Side-chain requirements of a minibinder against a Rhodospirillales DNA repair methyltransferase

The target was methylated-DNA--protein-cysteine methyltransferase from Rhodospirillales, a member of a family that repairs DNA by transferring alkyl groups from guanine to one of its own cysteines. The site consisted of a patch of β-strands and neighbouring loops, presenting a mixture of hydrophobic and acidic side chains.

The target sequence, which may represent one domain of the protein, was: MSLIAYNSPVGPLTLFEENGAIVAVEWGWPPESPEPPAPVLEEACRQLEAYFNGSRRDFDLPLAPLGTAFQRKVWAALAAIPYGAVRSYGALAQELGTAPRALGGACGRNPIPIIVPCHRVLGADGRLGGYSGMDGIDTKRFLLRLEGVLD

The starting minibinder, with 65 residues and two helices at the interface, was: DAFIERMIEETRRQLAAVHEMIRRIKESGDKSREAVERVKELILLYPFLFRKYQRLKRELARRRQ

The predicted pose of the binder on its target:
């Protein structure tokens, strides 16, 4: 496992890799400078920079999020939500054959936020709902504005 | 607060220890089911400790205001 730090517009991020795939993104600086990061981490930083500067809309990175089969099904569905589009918790839950509360729980446990776009799922009538990031709903609002969903 | 600073340092050492445990299993070449599951558990433990570390650092910053 290796890691890299990235200074993003939504605060510092630490990305974790195992076996050449991204396994997690967490908010905050790591306690020590890591050993040289795996190449996938350097590529992830390049893609995040392009995403935040508006020149990239889709991530092309190997991902290996650890979770139950249900959680991975939900996270795959999140990854399919296009840049600048949104889904409701209810509609996505219905599509996946589950309850909105169970879907929301899996969304909140997304280990790779931003890259797996859980911020693109909204509550009824367009309410933002929650977000698991350091600044919570403010981070979700920022990402949605970046993507042209909000003014 | 010396207590929060001590907890931060303890958590930092735990993060280093988990990272070292993953490294040792990987270097051993052990591909058994037990080793694979242990690595997965450690990969999940690291972000949990990382979030604890970040919470403690925010708490210390808040108290110094």
């Amino acid at each position: 496992m290796s890691l890299i730090a990235y200074n993003s517009p939504v605060g510092p991020l630490t990305l974790f890799e195992e076996n050449g795939a991204i396994v997690a993104v967490e908010w905050g600086w790591p306690p020590e400078s890591p050993e040289p990061p795996a190449p996938v981490l350097e590529e992830a930083c390049r893609q995040l920079e392009a995403y935040f500067n508006g020149s990239r809309r889709d991530f092309d990175l190997p991902l290996a999020p650890l979770g139950t089969a249900f959680q991975r099904k939900v996270w795959a569905a999140l990854a399919a939500i296009p840049y600048g589009a949104v889904r409701s918790y209810g509609a996505l839950a219905q599509e996946l054959g589950t309850a909105p509360r169970a879907l929301g729980g899996a969304c909140g446990r997304n280990p790779i936020p931003i890259i797996v776009p859980c911020h693109r799922v909204l509550g009824a009538d367009g309410r933002l709902g929650g977000y698991s990031g350091m600044d919570g709903i403010d981070t979700k609002r920022f990402l949605l504005r970046l993507e042209g969903v909000l003014d | 607060d010396a207590f929060i600073e001590r907890m931060i340092e303890e958590t930092r050492r735990q993060l280093a220890a988990v990272h070292e445990m993953i490294r040792r299993i990987k270097e051993s070449g052990d591909k058994s089911r037990e080793a694979v599951e242990r690595v997965k558990e450690l990969i999940l433990l690291y972000p949990f400790l990382f979030r604890k570390y970040q919470r403690l650092k925010r708490e210390l910053a808040r108290r110094r205001q």

On the target, L3, T14, F16, E18, V23, A24 and E26 lay in strands, while M1, N19, L66 and the stretch from G28 to E35 lay in loops. All structures described here, and every gain, loss or lack of change in binding, were computational estimates rather than measurements. Each design was made from, and compared with, the best one obtained up to that point, termed the reference. Substitutions always refer to the binder.

R12K+I43Y was predicted to impair binding to the target greatly. In the starting binder, R12 on the first helix had rested against target P31, and I43 on the second had fitted among target E18, V23 and L66. The variant could not be placed reliably, so its contacts were unknown. Tyrosine may have been too bulky for the space occupied by isoleucine, but the effects of the two substitutions could not be separated. Neither was kept.

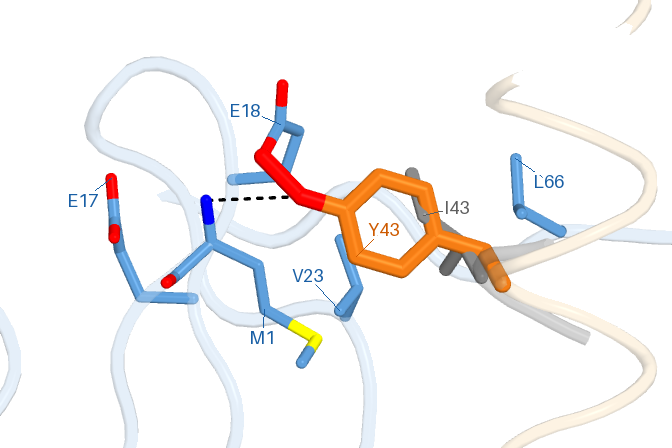
I43Y is shown near target M1, E18, V23 and L66, with the old side chain in gray, the new one in orange and target residues in blue. Throughout, dashed lines are the polar contacts of just the one model drawn; the text counts only contacts that most of the models share.

The K26G+F50Y design was expected to bind far more loosely than the reference. Binder K26, on the first helix, had formed a salt bridge with target E18 and a hydrogen bond with N19. Binder F50, on the second, had nestled among target T14, F16, E26 and the G28 to P30 segment. No dependable binding arrangement emerged. An added hydroxyl could have been costly in such an enclosed position, and glycine could have destabilized its helix. The starting binder remained the reference.

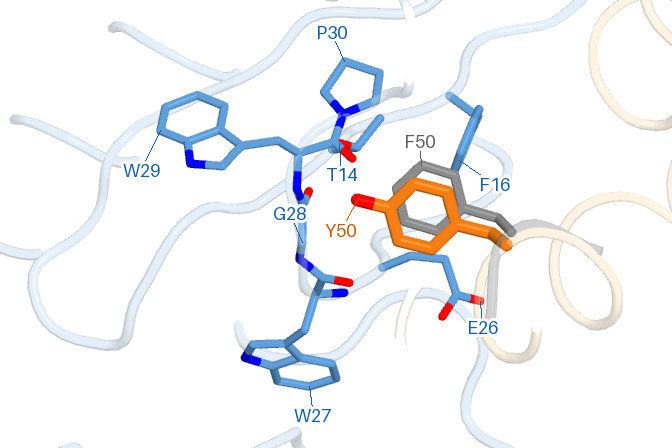
F50Y is shown with the variant overlaid on the earlier design's pose, among target T14, F16, E26 and W27 to P30.

Bearing I22N+F50Q, the binder was modelled as binding much less strongly, and the pair was discarded. Both substitutions replaced hydrophobic groups with polar amides, one where I22 on the first helix had met target M1 and the other where F50 had spanned the strands and adjoining loop. The variant's position on the target was uncertain. Loss of nonpolar surface was a plausible cause, although either site might have been responsible.

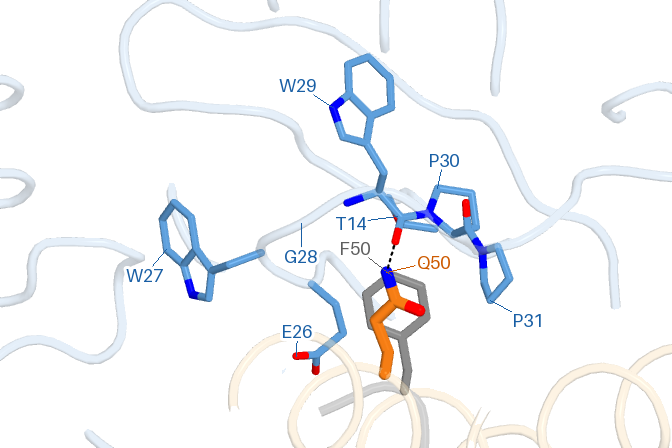
F50Q is shown beside target T14, E26 and W27 to P31.

When F48K+Q54N was tried, predicted binding rose. Both positions lay on the second helix. Like the longer glutamine before it, N54 lay against target G28 and hydrogen-bonded to the backbone of W29, while position 48 made no sustained contact as either residue. Elsewhere, binder R58 gained a contact with target M134. A shorter amide may have made the same bond with less loss of freedom, and lysine may have suited a position away from the interface, but the contacts did not settle the cause. This design became the reference.

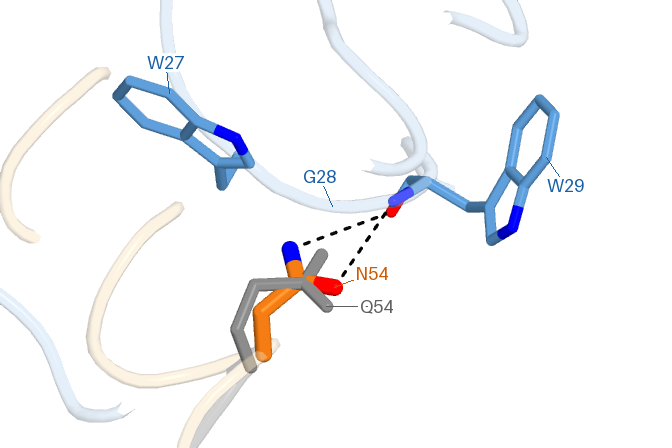
Q54N is shown next to target W27, G28 and W29.

With R12I+R51H in place, the target was predicted to be engaged far less well than by the reference. I12 preserved the contact that arginine had made with target P31. On the second helix, however, R51 had lain against target E26 and formed a salt bridge with it, whereas H51 made no lasting contact. Binder I43 also gained a contact with target M1, and binder R58 lost its contact with M134. Histidine is shorter than arginine and mostly uncharged, making the missing salt bridge the likeliest explanation. The reference was retained.

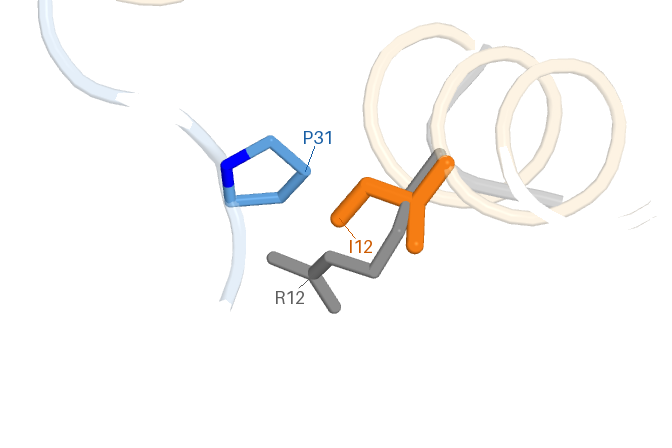
R12I is shown alongside target P31.

H19F, on the first helix, had an essentially neutral computed effect on binding. In the reference, H19 had hydrogen-bonded to the backbone of target M1 and touched P34 and E35. Phenylalanine kept the latter contacts and exchanged the hydrogen bond for nonpolar contact with M1. The gain and loss apparently balanced, and the substitution was not adopted.

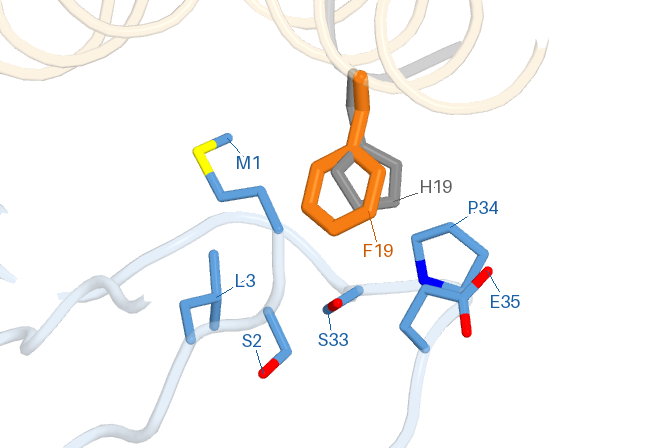
H19F is shown with target M1 to L3 and S33 to E35.

The H19W binder was predicted to be looser than the reference. Tryptophan lay along target M1, S2 and L3, giving up both the backbone hydrogen bond and the contacts with P34 and E35. Since phenylalanine had lost the same bond without evident penalty, the decline more probably reflected the larger ring and its shift away from that loop. Histidine was kept.

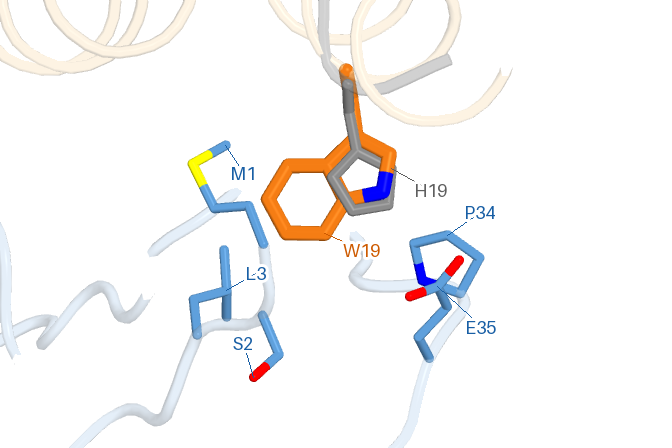
H19W is shown with target M1, S2, L3, P34 and E35.

Carrying Y46L, the binder bound much less strongly in the model. Y46, on the second helix, had reached across target M1, L3 and F16, but leucine touched only M1. Hydrophobic character alone therefore seemed insufficient, and the length and broad face of the aromatic side chain were probably needed to reach the strands. The substitution was rejected.

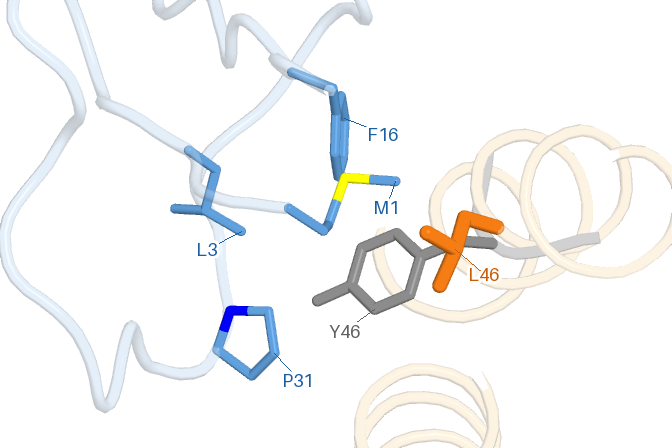
Y46L is shown near target M1, L3, F16 and P31.

On introducing F3M+K26D, both on the first helix, modelled binding increased. Position 3 had no persistent target contact before or after. D26 gave up the salt bridge to target E18 and the hydrogen bond to N19, and placed a negative charge near E18. Contacts of binder H19 with target E35 and binder R58 with target M134 also disappeared. These changes did not explain the improvement, although they indicated that the lysine's interactions were dispensable in this setting. Both substitutions entered the reference.

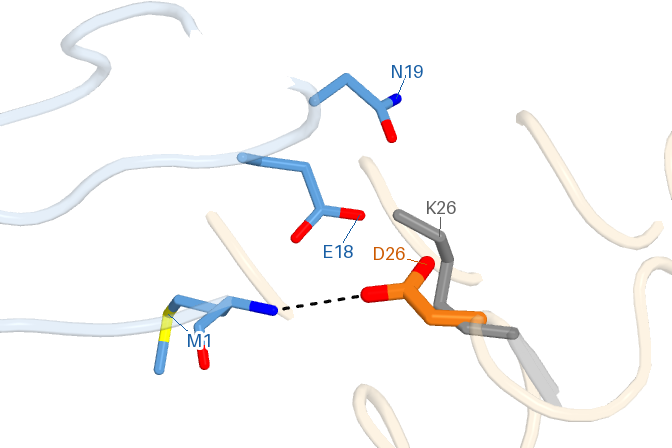
K26D is shown beside target M1, E18 and N19.

With P47L in place, the predicted engagement of the target was better than that of the reference. Proline, within the second helix, had contacted only target E26, whereas leucine also reached F16 and A24. Elsewhere, binder F50 gained a contact with target P31, binder I43 lost one with V23, and binder E27 approached the similarly charged target E35. Leucine probably covered the hydrophobic strand surface more fully, and it may also have steadied the helix by restoring a backbone hydrogen-bond donor. P47L was carried forward.

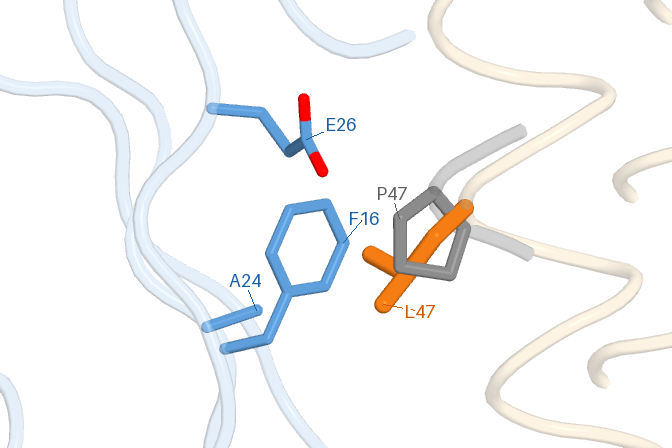
P47L is shown against target F16, A24 and E26.

L47D+R58M brought a large predicted impairment. L47 had covered target F16, A24 and E26, while binder R58 had only grazed W27. No trustworthy model of the new complex was obtained. Aspartate would have set a negative charge against nonpolar surface and beside a glutamate, which made it the more likely culprit, although a contribution from M58 could not be excluded. The reference was unchanged.

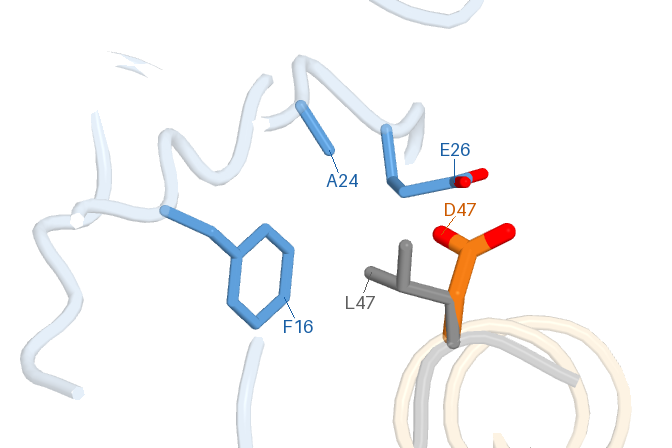
L47D is shown with the variant superimposed on the earlier design's pose, near target F16, A24 and E26.

The R23P+L47Y design was computed to bind far more loosely than the reference and was set aside. R23, on the first helix, had touched target E35, and L47 had occupied the strand surface. The new contacts could not be assigned because the binder's placement was unreliable. Proline might have distorted the first helix, tyrosine might have overfilled the space that suited leucine, or both might have occurred.

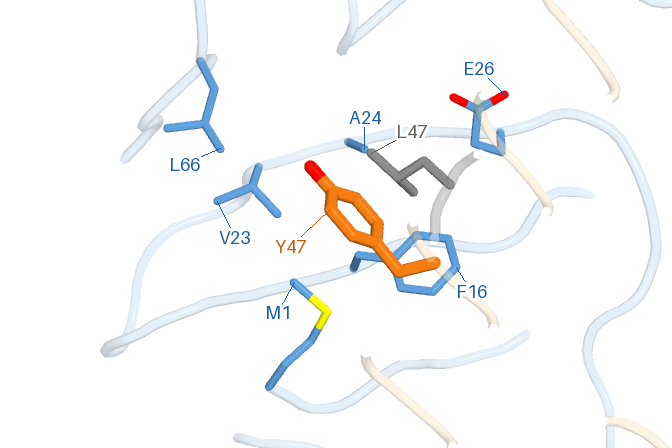
L47Y is shown among target M1, F16, V23, A24, E26 and L66.

Bearing L47E+R51E, the binder was expected to bind much more weakly. Both original residues had contacted target E26, with R51 supplying the salt bridge. The variant had no well-defined position on the target. The new glutamates would presumably have repelled E26 while also sacrificing leucine's hydrophobic contacts, an interpretation consistent with the earlier design containing D47. Neither substitution was retained.

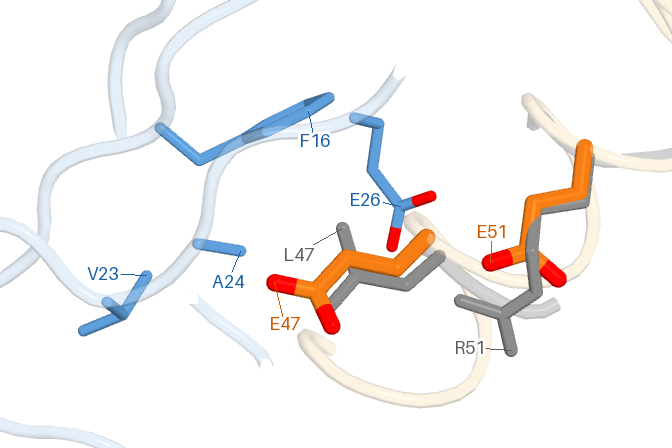
L47E+R51E is shown with the variant overlaid on the earlier design's pose, beside target F16, V23, A24 and E26.

When K31T was tried, predicted binding held about steady. K31, in the binder's connecting loop, had only brushed target N19, and threonine made no consistent contact. This peripheral side chain appeared to contribute little, and the reference kept its lysine.

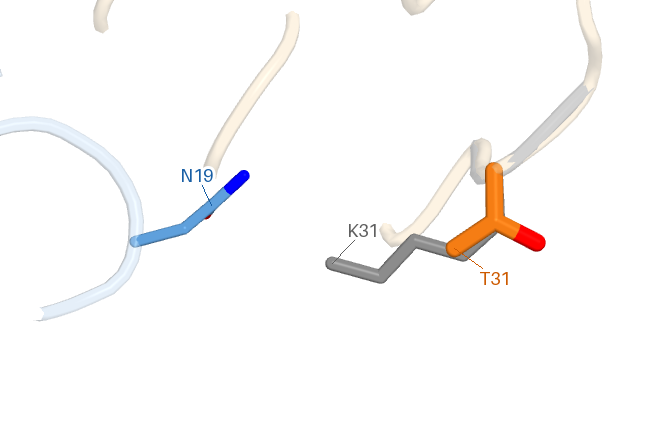
K31T is shown with target N19.

With F50Q+R51N in place, modelled engagement of the target was far poorer than for the reference, and the binder sat differently. F50 had contacted target T14, F16, E26 and G28 to P31, whereas Q50 merely skimmed W27 and G28. N51 replaced the salt bridge to target E26 with a hydrogen bond, and also lay against W27 and bonded to its backbone. These polar interactions apparently could not compensate for the combined loss of aromatic packing and charge pairing. The design was dropped.

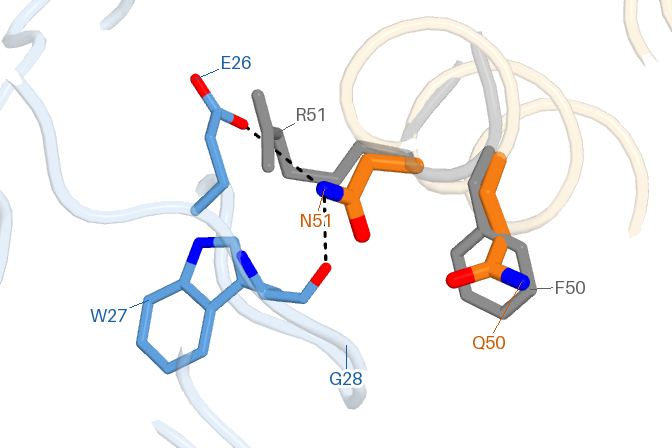
F50Q+R51N is shown with the old binder superimposed on the new pose, near target E26, W27 and G28.

H19Y made no appreciable difference to predicted binding. Tyrosine reproduced histidine's contact with target M1 and the hydrogen bond to its backbone. It added a hydrogen bond to target E35, but binder R23 lost its contact with that residue, so the changes may have offset each other. The substitution was not carried forward.

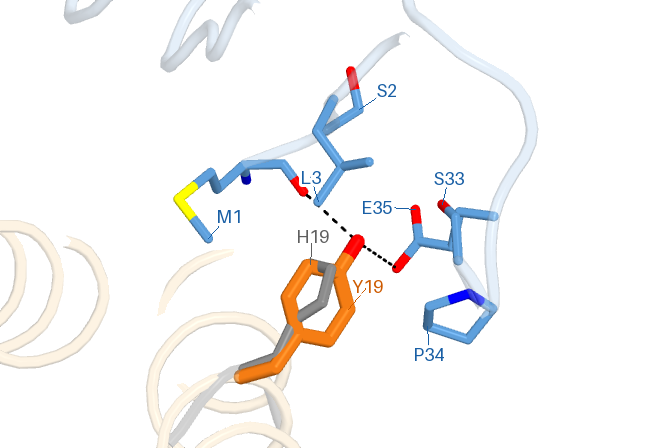
H19Y is shown with target M1 to L3 and S33 to E35.

The best design overall was F3M+K26D+P47L+F48K+Q54N. It was predicted to bind far better than the starting binder, and its interface was modelled with confidence.

Its sequence was: DAMIERMIEETRRQLAAVHEMIRRIDESGDKSREAVERVKELILLYLKLFRKYNRLKRELARRRQ

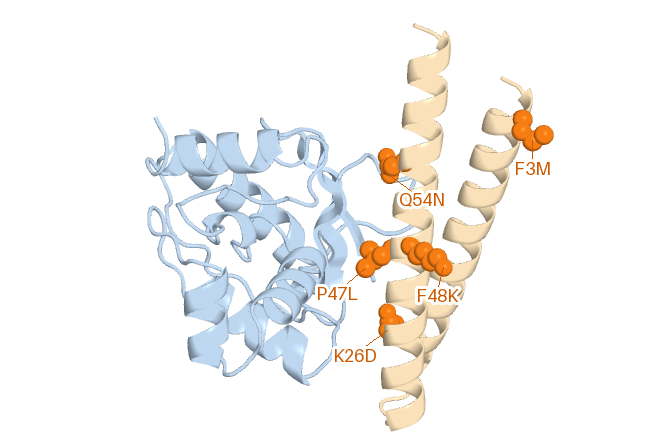
The whole final complex is shown with the target in pale blue, the binder in pale orange and the side chains that differ from the start as orange spheres.

Taken together, the predictions favored a binder whose second helix presented a hydrophobic face to the surface around target F16. This meant tyrosine rather than leucine at binder position 46, leucine rather than proline at 47, and probably phenylalanine at 50 and a long, positive arginine at 51 facing target E26. The last two were changed only in paired substitutions, but every such design fared far worse. Around this core, binder I43 and L44 supplied aliphatic contact with target L66, and an amide at 54 bonded to the backbone of target W29. Other positions were more permissive: 19 accepted histidine, phenylalanine or tyrosine, and neither 26 nor 31 required a positive charge. The predictions disfavored tryptophan at 19 and, on the less direct evidence of paired substitutions, acidic residues at 47 or 51, tyrosine at 43 or 47, added polarity at 50, and proline or glycine introduced into the first helix.